# Side-chain substitutions in a minibinder against a PUA-like domain

The target is a protein from Caldiarchaeum subterraneum containing an rRNA small subunit methyltransferase F RNA-binding PUA-like domain.

Target sequence: MFQTLDENDARKFLQELHSSLKCELNVGGLVLMQAGENKIRVTTREAFDTAMKLRGVQLVGLYIAKRRREFTTLTIEGCMFLSQVDESKVADLTREQALTWMKGGPVKVGGAEKLVLGRHRRFYLGSAVVDRLGNAYPQIPIWRRIPAEME

The binder is a helical chain of 69 residues.

Starting binder: EEEEEEEEIIEEIIKKFGFPKLSPKEIKIVKKLVKKLRKANSKDSLTVQILFAILYHEIMKDLLGEDEN

The two are predicted to dock like this:
């Protein structure tokens, strides 16, 4: 069941994301929605209005973020909306690291940050949780990891 | 079967999100990805799955695509 976020709830979500990753999203003019307890989706107002006219069609917006107890993570798709990043929260990945990241495997990163955005060249690859040893665990849903079979 | 609808959605997404135009070969690759994504996830709409497939393709092309350059 989807519930749209009103202005106050949208602001709270964006503040949580900034607290977690020090990033900003450009989602102005879009409809933010919460699916279930913790998943944030976005759609255009046009797509939302179309679904409401059709009745019985479950609109499934683009999954951009997941709210967790301690922090909020950003999906690969959510990175398409980044307007600002803080370089201290960005992990620049080599080609080999980015390939491993896309498969959901851990990647050794530097720094002391507990949550980072992965980046390779011009692409942001979502966020990862970093353990005490500096291993980043990409927060990519299992159904987005099909790529290994496509090669 | 669903190929013409998917191609129209692919073209609309490319315009809306500023992706590079895809060759016919690349469109076939994206359609294959969408087919697998639909089997793996029944909750996402076709449009959302196509958007992810295009994004994934562009990322992997960049990571793997030395032969195209």
């Amino acid at each position: 069941m989807f519930q749209t976020l009103d202005e106050n709830d949208a602001r709270k979500f964006l503040q949580e994301l900034h607290s977690s990753l020090k990033c900003e999203l450009n989602v102005g003019g879009l409809v933010l929605m919460q699916a279930g307890e913790n998943k944030i989706r976005v759609t255009t107002r046009e797509a939302f209005d179309t679904a409401m006219k059709l009745r019985g069609v479950q609109l499934v917006g683009l999954y951009i973020a997941k709210r967790r107890r301690e922090f909020t993570t950003l999906t690969i798709e959510g990175c398409m909306f980044l307007s600002q990043v803080d370089e201290s929260k960005v992990a620049d990945l080599t080609r080999e690291q980015a390939l491993t990241w896309m498969k959901g495997g851990p990647v050794k990163v530097g720094g002391a940050e507990k949550l980072v955005l992965g980046r390779h060249r011009r692409f942001y690859l979502g966020s990862a949780v970093v353990d005490r040893l500096g291993n980043a665990y990409p927060q990519i849903p299992i159904w987005r990891r099909i790529p290994a079979e496509m090669e | 079967e669903e190929e013409e609808e998917e191609e129209e959605i692919i073209e609309e997404i490319i315009k809306k999100f500023g992706f590079p135009k895809l060759s016919p070969k690349e469109i076939k690759i994206v359609k294959k990805l969408v087919k697998k994504l639909r089997k793996a996830n029944s909750k996402d709409s076709l449009t959302v799955q196509i958007l992810f497939a295009i994004l994934y393709h562009e990322i992997m092309k960049d990571l793997l695509g030395e032969d195209e350059n």

The target site combines nonpolar residues (Leu62, Ile76, Met80, Leu99, Met102, Phe123) with arginine-bearing loops around Arg121 and Arg144. Binder helix 3 lies along the nonpolar surface, while helix 2 meets the second loop.

Every structure and binding outcome here is computed, not measured. Each trial modifies the best design so far, called the template, and is compared with it.

## Trial 1: p.Val48Ser + p.Gln49Thr + p.Leu63Ile

Predicted binding is improved, and this variant becomes the template. All three substitutions lie in helix 3. Ser48 still touches target Leu62, and position 49 remains without a stable contact. Like leucine, Ile63 packs against target Ala98, Leu99 and His120 and hydrogen-bonds through its backbone to Arg95. New packing elsewhere, including binder Leu55 on target Phe123, suggests a better-seated helix.

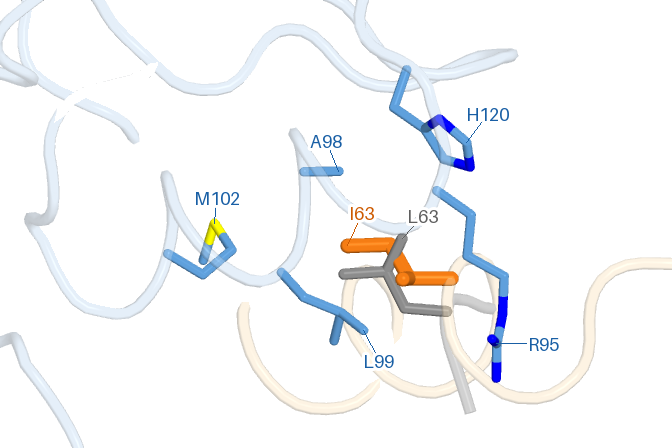
p.Leu63Ile near target Arg95, Ala98, Leu99 and His120, with the old side chain gray, the new one orange and target residues blue. Here and below, any dashes link polar atoms that lie close in one sampled model; some don't hold up in repeat predictions, and the text doesn't count them.

## Trial 2: p.Lys36Tyr + p.Leu37Phe

This helix 2 pair comes out ahead in the prediction and is carried forward. Lys36 touches only target Met150, whereas tyrosine also reaches Ile146 and Pro147 and hydrogen-bonds to the Arg145 backbone. Phe37 keeps leucine's contacts with target Arg144 and Ile146. Tyrosine's combination of ring and hydroxyl plausibly suits this loop, although its contribution is not isolated.

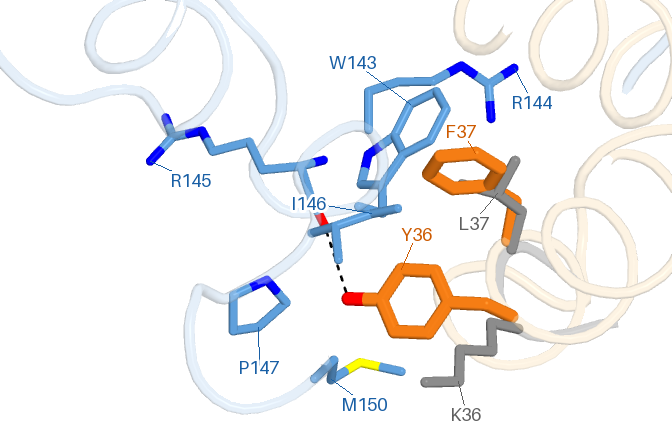
p.Lys36Tyr + p.Leu37Phe beside target Arg144, Arg145, Ile146, Pro147 and Met150.

## Trial 3: p.Asn41Leu + p.Ile63Gln

The combination is predicted to be strongly deleterious, and no reliable binding arrangement emerges. In the template, loop residue Asn41 rests on target Trp143. Glutamine at 63 may be too polar for target Ala98 and Leu99, but either substitution could be responsible.

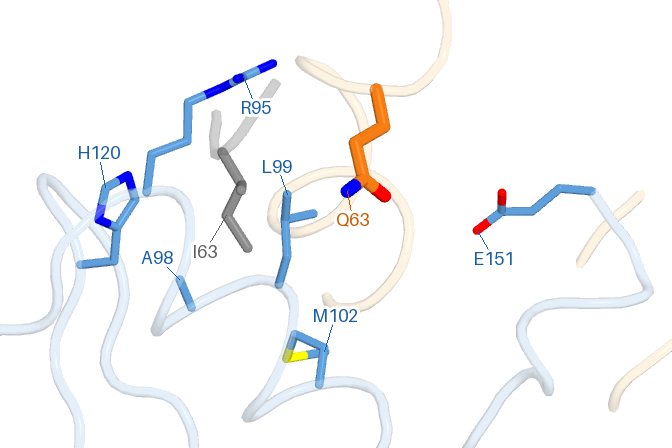
p.Ile63Gln, overlaid on the template's pose, near target Ala98, Leu99 and His120.

## Trial 4: p.Ala40Tyr + p.Ile63Val

This variant comes out behind in the prediction. Tyr40 in helix 2 touches target Trp143 as alanine does, and Val63 keeps isoleucine's partners. The contacts therefore offer no explanation, though the shorter valine may fill its space less well.

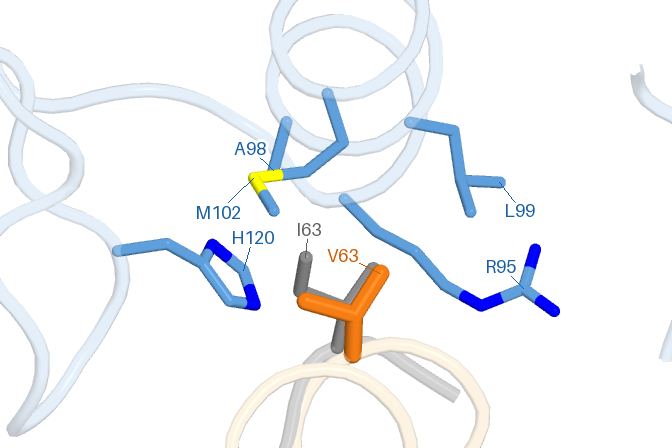
p.Ile63Val near target Ala98, Leu99 and His120.

## Trial 5: p.Ser42Pro + p.Tyr56Thr

The pair is predicted to be beneficial and enters the template. Neither serine nor proline at 42 engages the target, but proline may stiffen the binder loop. In helix 3, Tyr56 packs against target Met102 and Ile146, while threonine only grazes Ile146.

The interface also shifts. Binder Lys16 gains a hydrogen bond to the target Val57 backbone, and binder Met60 and Leu64 reach target Ile146 and Glu151, respectively. Binder Tyr36 and Phe37 lose some packing. Removing a bulky ring may let the binder settle differently.

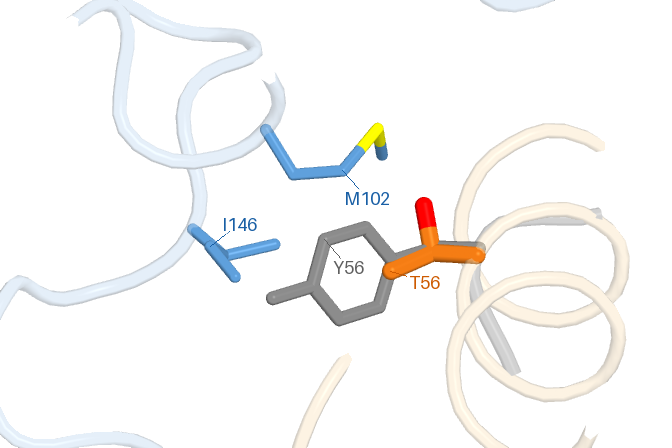
p.Tyr56Thr near target Met102 and Ile146.

## Trial 6: p.Ala40Gln + p.Asn41Asp + p.Asp62Glu

Predicted binding is essentially unchanged, so the template stays. Gln40 and Asp41 both remain against target Trp143. In helix 3, Glu62 keeps aspartate's salt bridge to target Arg122 but loses its hydrogen bonds to Arg121 and the Arg122 backbone. Binder helix 1 also releases target Val57. These losses appear tolerable, perhaps offset by new polar contacts elsewhere.

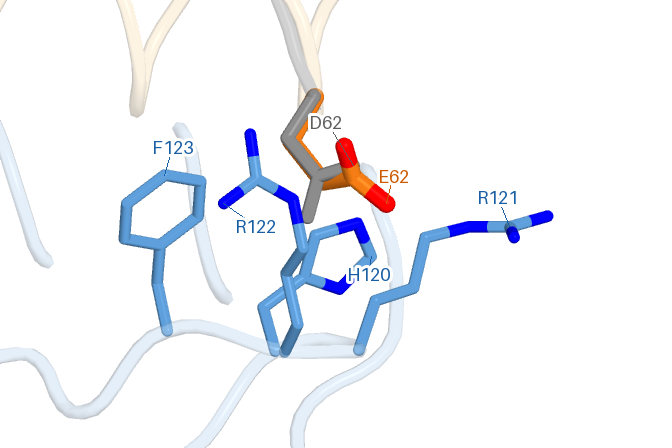
p.Asp62Glu beside target Arg121, Arg122 and Phe123.

## Trial 7: p.Glu58Asn + p.Asp62Glu

The prediction places this variant about level with the template, which is retained. Asn58 in helix 3 gives up glutamate's salt bridge to target Arg122 but still touches Phe123. Glu62 continues to pair with that arginine, so the charge at 58 seems dispensable here.

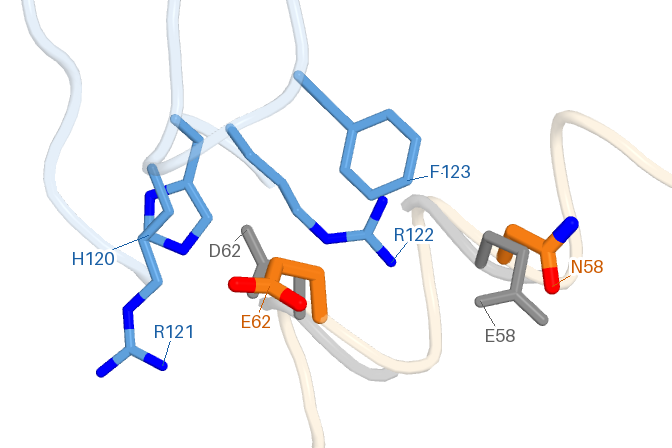
p.Glu58Asn + p.Asp62Glu beside target Arg121, Arg122 and Phe123.

## Trial 8: p.Asp62Arg + p.Ile63Val

Predicted binding is sharply reduced. Arg62 replaces a salt bridge with a positive charge close to target Arg121 and Arg122, and Val63 no longer reaches target His120. Repulsion probably contributes, though valine may add to the loss.

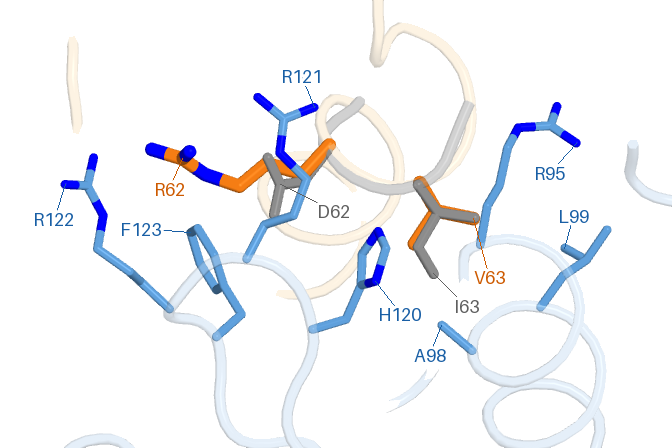
p.Asp62Arg + p.Ile63Val near target Leu99, His120, Arg121 and Arg122.

## Trial 9: p.Ala40Leu + p.Glu58Leu + p.Met60Phe

This trio comes out far behind in the prediction. Leu40 stays on target Trp143. Leu58 loses the salt bridge to target Arg122, a loss tolerated in trial 7. In helix 3, Phe60 keeps methionine's contact with target Ile146 but trades Met150 for Leu99 and Met102. The rigid ring may fit poorly, though the contacts do not establish a cause.

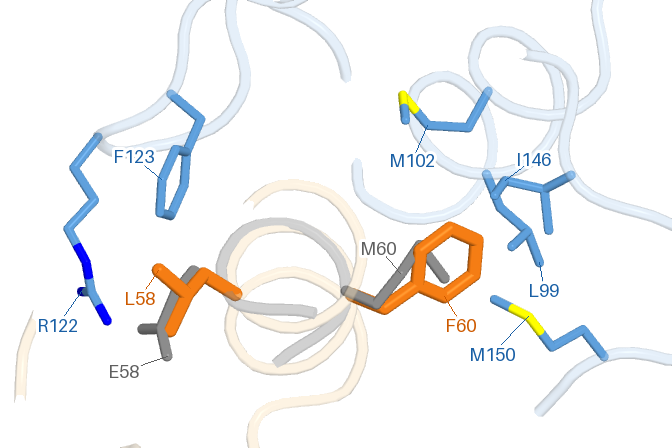
p.Glu58Leu + p.Met60Phe among target Leu99, Met102, Arg122, Ile146 and Met150.

## Trial 10: p.Tyr36Trp + p.Phe37Leu

The predicted effect is strongly deleterious. Trp36 still covers target Pro147 but loses the hydrogen bond to the Arg145 backbone. Leu37 only brushes target Trp143 and Arg144, where phenylalanine packs against the arginine. Together with trial 2, this suggests that the loop prefers the tyrosine and phenylalanine pair.

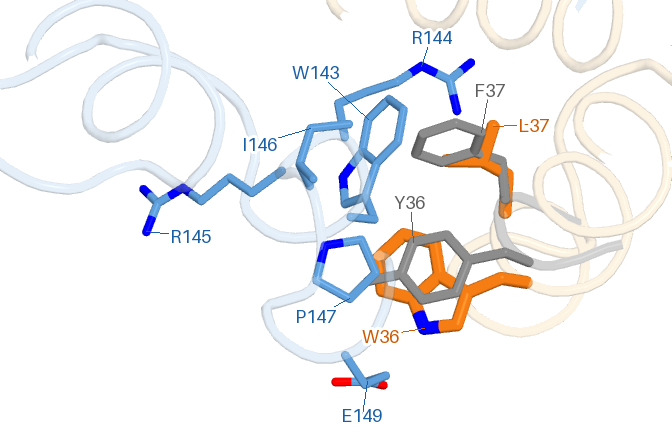
p.Tyr36Trp + p.Phe37Leu beside target Trp143, Arg144, Arg145 and Pro147.

## Trial 11: p.Asp44Glu + p.Asp62Leu

This pair is predicted to be roughly neutral and is not kept. In the binder loop, Glu44 moves aspartate's salt bridge from target Arg144 to Arg41 and touches target Leu59. Binder Leu62 loses aspartate's polar bonds but packs against target Arg121, Arg122 and Phe123. An acid at 62 thus appears optional, at least alongside Glu44.

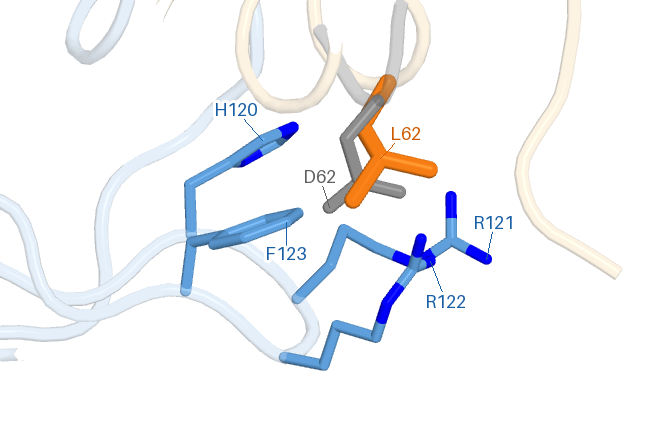
p.Asp62Leu beside target Arg121, Arg122 and Phe123.

## Trial 12: p.Tyr36Pro + p.Ile59Leu + p.Ile63Thr

Predicted binding is greatly reduced, and the modelled placement is too uncertain to read. Proline removes the hydrogen-bonding tyrosine and could distort helix 2. Leucine reshapes helix 3 where Ile59 meets target Met102, Phe123 and Leu125, and threonine adds polarity near target Leu99. Any of these could contribute.

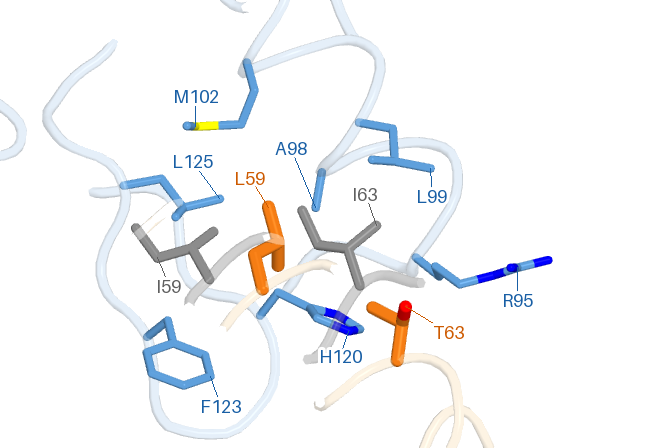
p.Ile59Leu + p.Ile63Thr near target Leu99, Met102, Phe123 and Leu125.

## Trial 13: p.Ser48Lys + p.Leu55Met + p.Ile63Val

The variant falls far behind in the prediction, with no dependable model of the complex. In the template, Ser48 lies lightly against target Leu62 and Arg144, where lysine could bring crowding or repulsion. Methionine alters the side chain that meets target Ile76, Met80 and Phe123, and valine shortens position 63. Their effects cannot be separated.

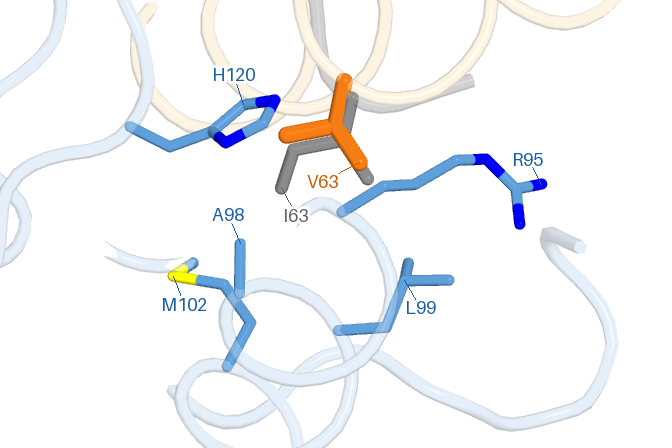
p.Ile63Val near target Arg95, Ala98, Leu99 and His120.

## Trial 14: p.Phe52Arg + p.Met60Leu + p.Asp62Leu

These substitutions are predicted to be highly deleterious. In helix 3, Phe52 packs against target Ile76, Glu77 and Arg144. Arginine leaves the first two, touches Trp143 and brings a like charge near Arg144. Binder Leu60 loses target Met150. Since leucine at 62 is tolerated in trial 11, positions 52 and 60 are the likelier causes.

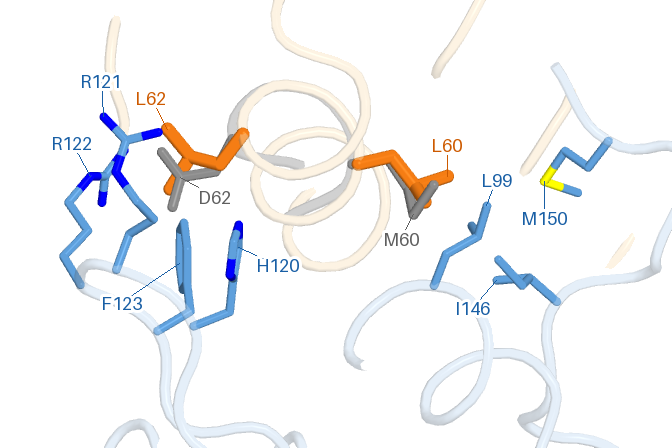
p.Met60Leu + p.Asp62Leu near target Arg121, Arg122, Ile146 and Met150.

## Trial 15: p.Asp44Tyr + p.Leu55Glu + p.Asp62Asn

A large reduction in predicted binding follows. Tyr44 exchanges its salt bridge for packing on target Leu59 and Trp143, and Asn62 loses the bridge to target Arg122. Glu55 pairs with target Arg144 but loses leucine's contacts with Ile76 and Phe123 and approaches the acidic Glu77. A new salt bridge may not repay placing charge on a largely nonpolar surface.

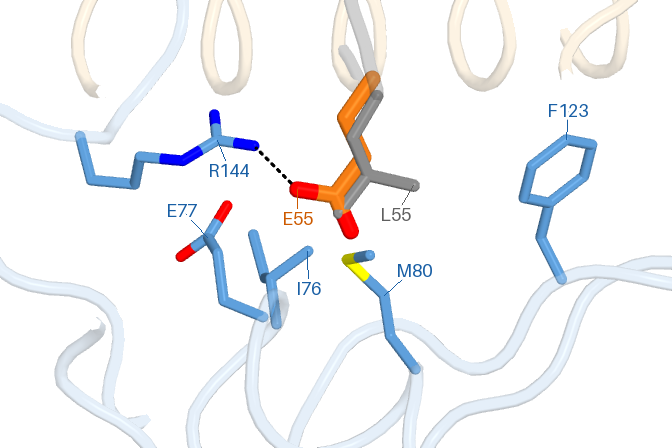
p.Leu55Glu among target Ile76, Glu77, Met80, Phe123 and Arg144.

## Trial 16: p.Ala40Gln + p.Ser45Glu

The prediction shows little change, and the template stands. Gln40 keeps the contact with target Trp143. In the binder loop, Glu45 packs against target Val60 instead of hydrogen-bonding to its backbone as serine does. Both positions seem to accept these longer polar side chains.

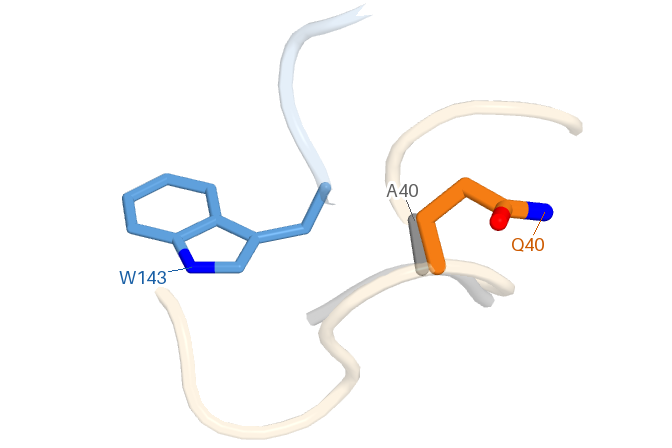
p.Ala40Gln beside target Trp143.

## Trial 17: p.Phe17Ile + p.Tyr36Gly + p.Phe52His

This variant comes out far behind in the prediction. In helix 1, Ile17 loses phenylalanine's contact with target Leu59 and only grazes Met80. Gly36 has no stable target contact. His52 keeps phenylalanine's partners and adds a hydrogen bond to the target Arg144 backbone. The lost rings at 17 and 36 offer a plausible explanation, although histidine is not cleared.

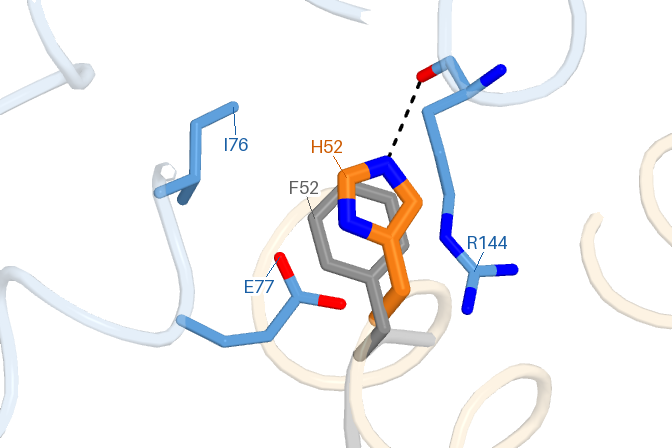
p.Phe52His near target Ile76, Glu77 and Arg144.

## Trial 18: p.Ser45Arg + p.Thr47Ser + p.Leu51Lys

Predicted binding is reduced. Arg45 trades serine's hydrogen bond for packing on target Leu59 and Val60. In helix 3, Ser47 loses threonine's faint contacts with target Val57 and Gln58, while Lys51 keeps target Leu62 but loses Met80. Charge in place of leucine on this nonpolar patch is a likely cost.

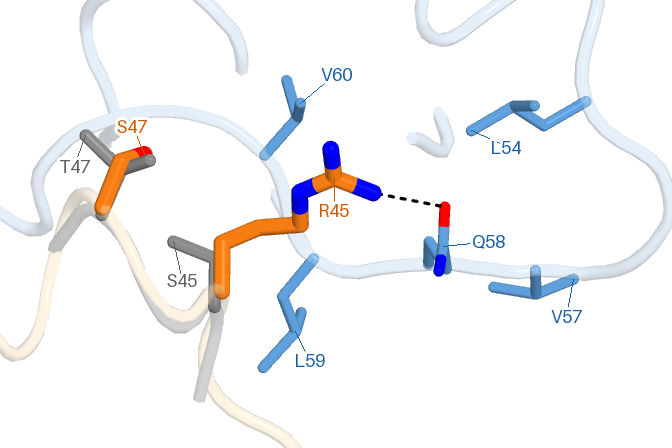
p.Ser45Arg + p.Thr47Ser near target Val57, Gln58, Leu59 and Val60.

## Trial 19: p.Leu51Glu + p.Ile59Ala

The pair is predicted to be strongly deleterious. Like lysine, Glu51 loses target Met80. Ala59 keeps target Phe123 but no longer reaches Met102 or Leu125. Both substitutions remove nonpolar packing from helix 3, which probably explains the loss.

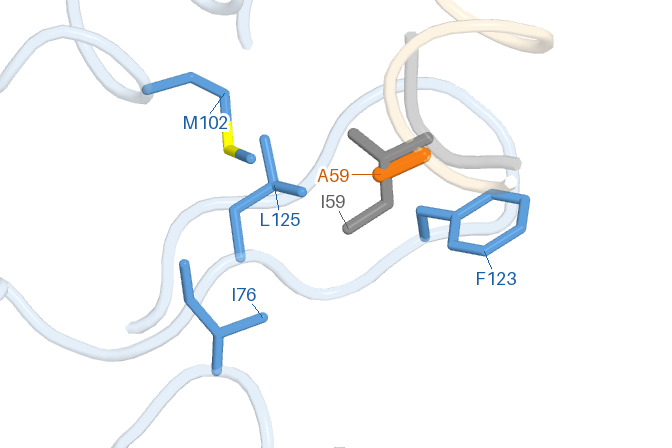
p.Ile59Ala near target Met102, Phe123 and Leu125.

## What the target wants from a binder

The best design is the trial 5 template, carrying p.Lys36Tyr + p.Leu37Phe + p.Ser42Pro + p.Val48Ser + p.Gln49Thr + p.Tyr56Thr + p.Leu63Ile. It comes out far ahead of the start in the prediction, with a confidently modelled interface.

Final binder: EEEEEEEEIIEEIIKKFGFPKLSPKEIKIVKKLVKYFRKANPKDSLTSTILFAILTHEIMKDILGEDEN

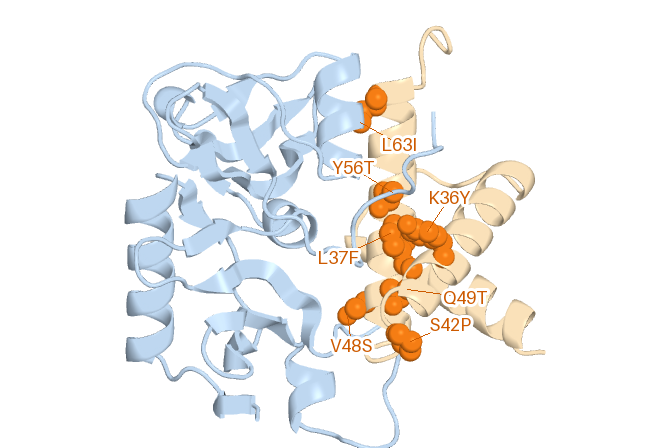
The final complex, with the target pale blue, the binder pale orange and side chains that differ from the start as orange spheres.

Because substitutions are tested in groups, preferences at single positions remain inferences. The predictions favor a nonpolar face on binder helix 3. Leu51, Phe52 and Leu55 cover the target surface formed by Leu62, Ile76 and Met80. Binder Ile59 meets target Met102, Phe123 and Leu125, binder Met60 reaches target Ile146 and Met150, and binder Ile63 sits against target Ala98 and Leu99.

On helix 2, they favor Tyr36 and Phe37 against the target loop from Arg144 to Pro147, with tyrosine hydrogen-bonding to its backbone. Small residues at binder positions 48 and 56 and proline at 42 accompany predicted gains. Binder positions 40, 45, 58 and 62 tolerate some variation, and individual salt bridges appear replaceable.

The predictions argue against charge at binder positions 51 and 55, positive side chains at 48, 52 or 62 near the target's arginines, smaller or more polar residues at 59 and 63, and removal of Tyr36.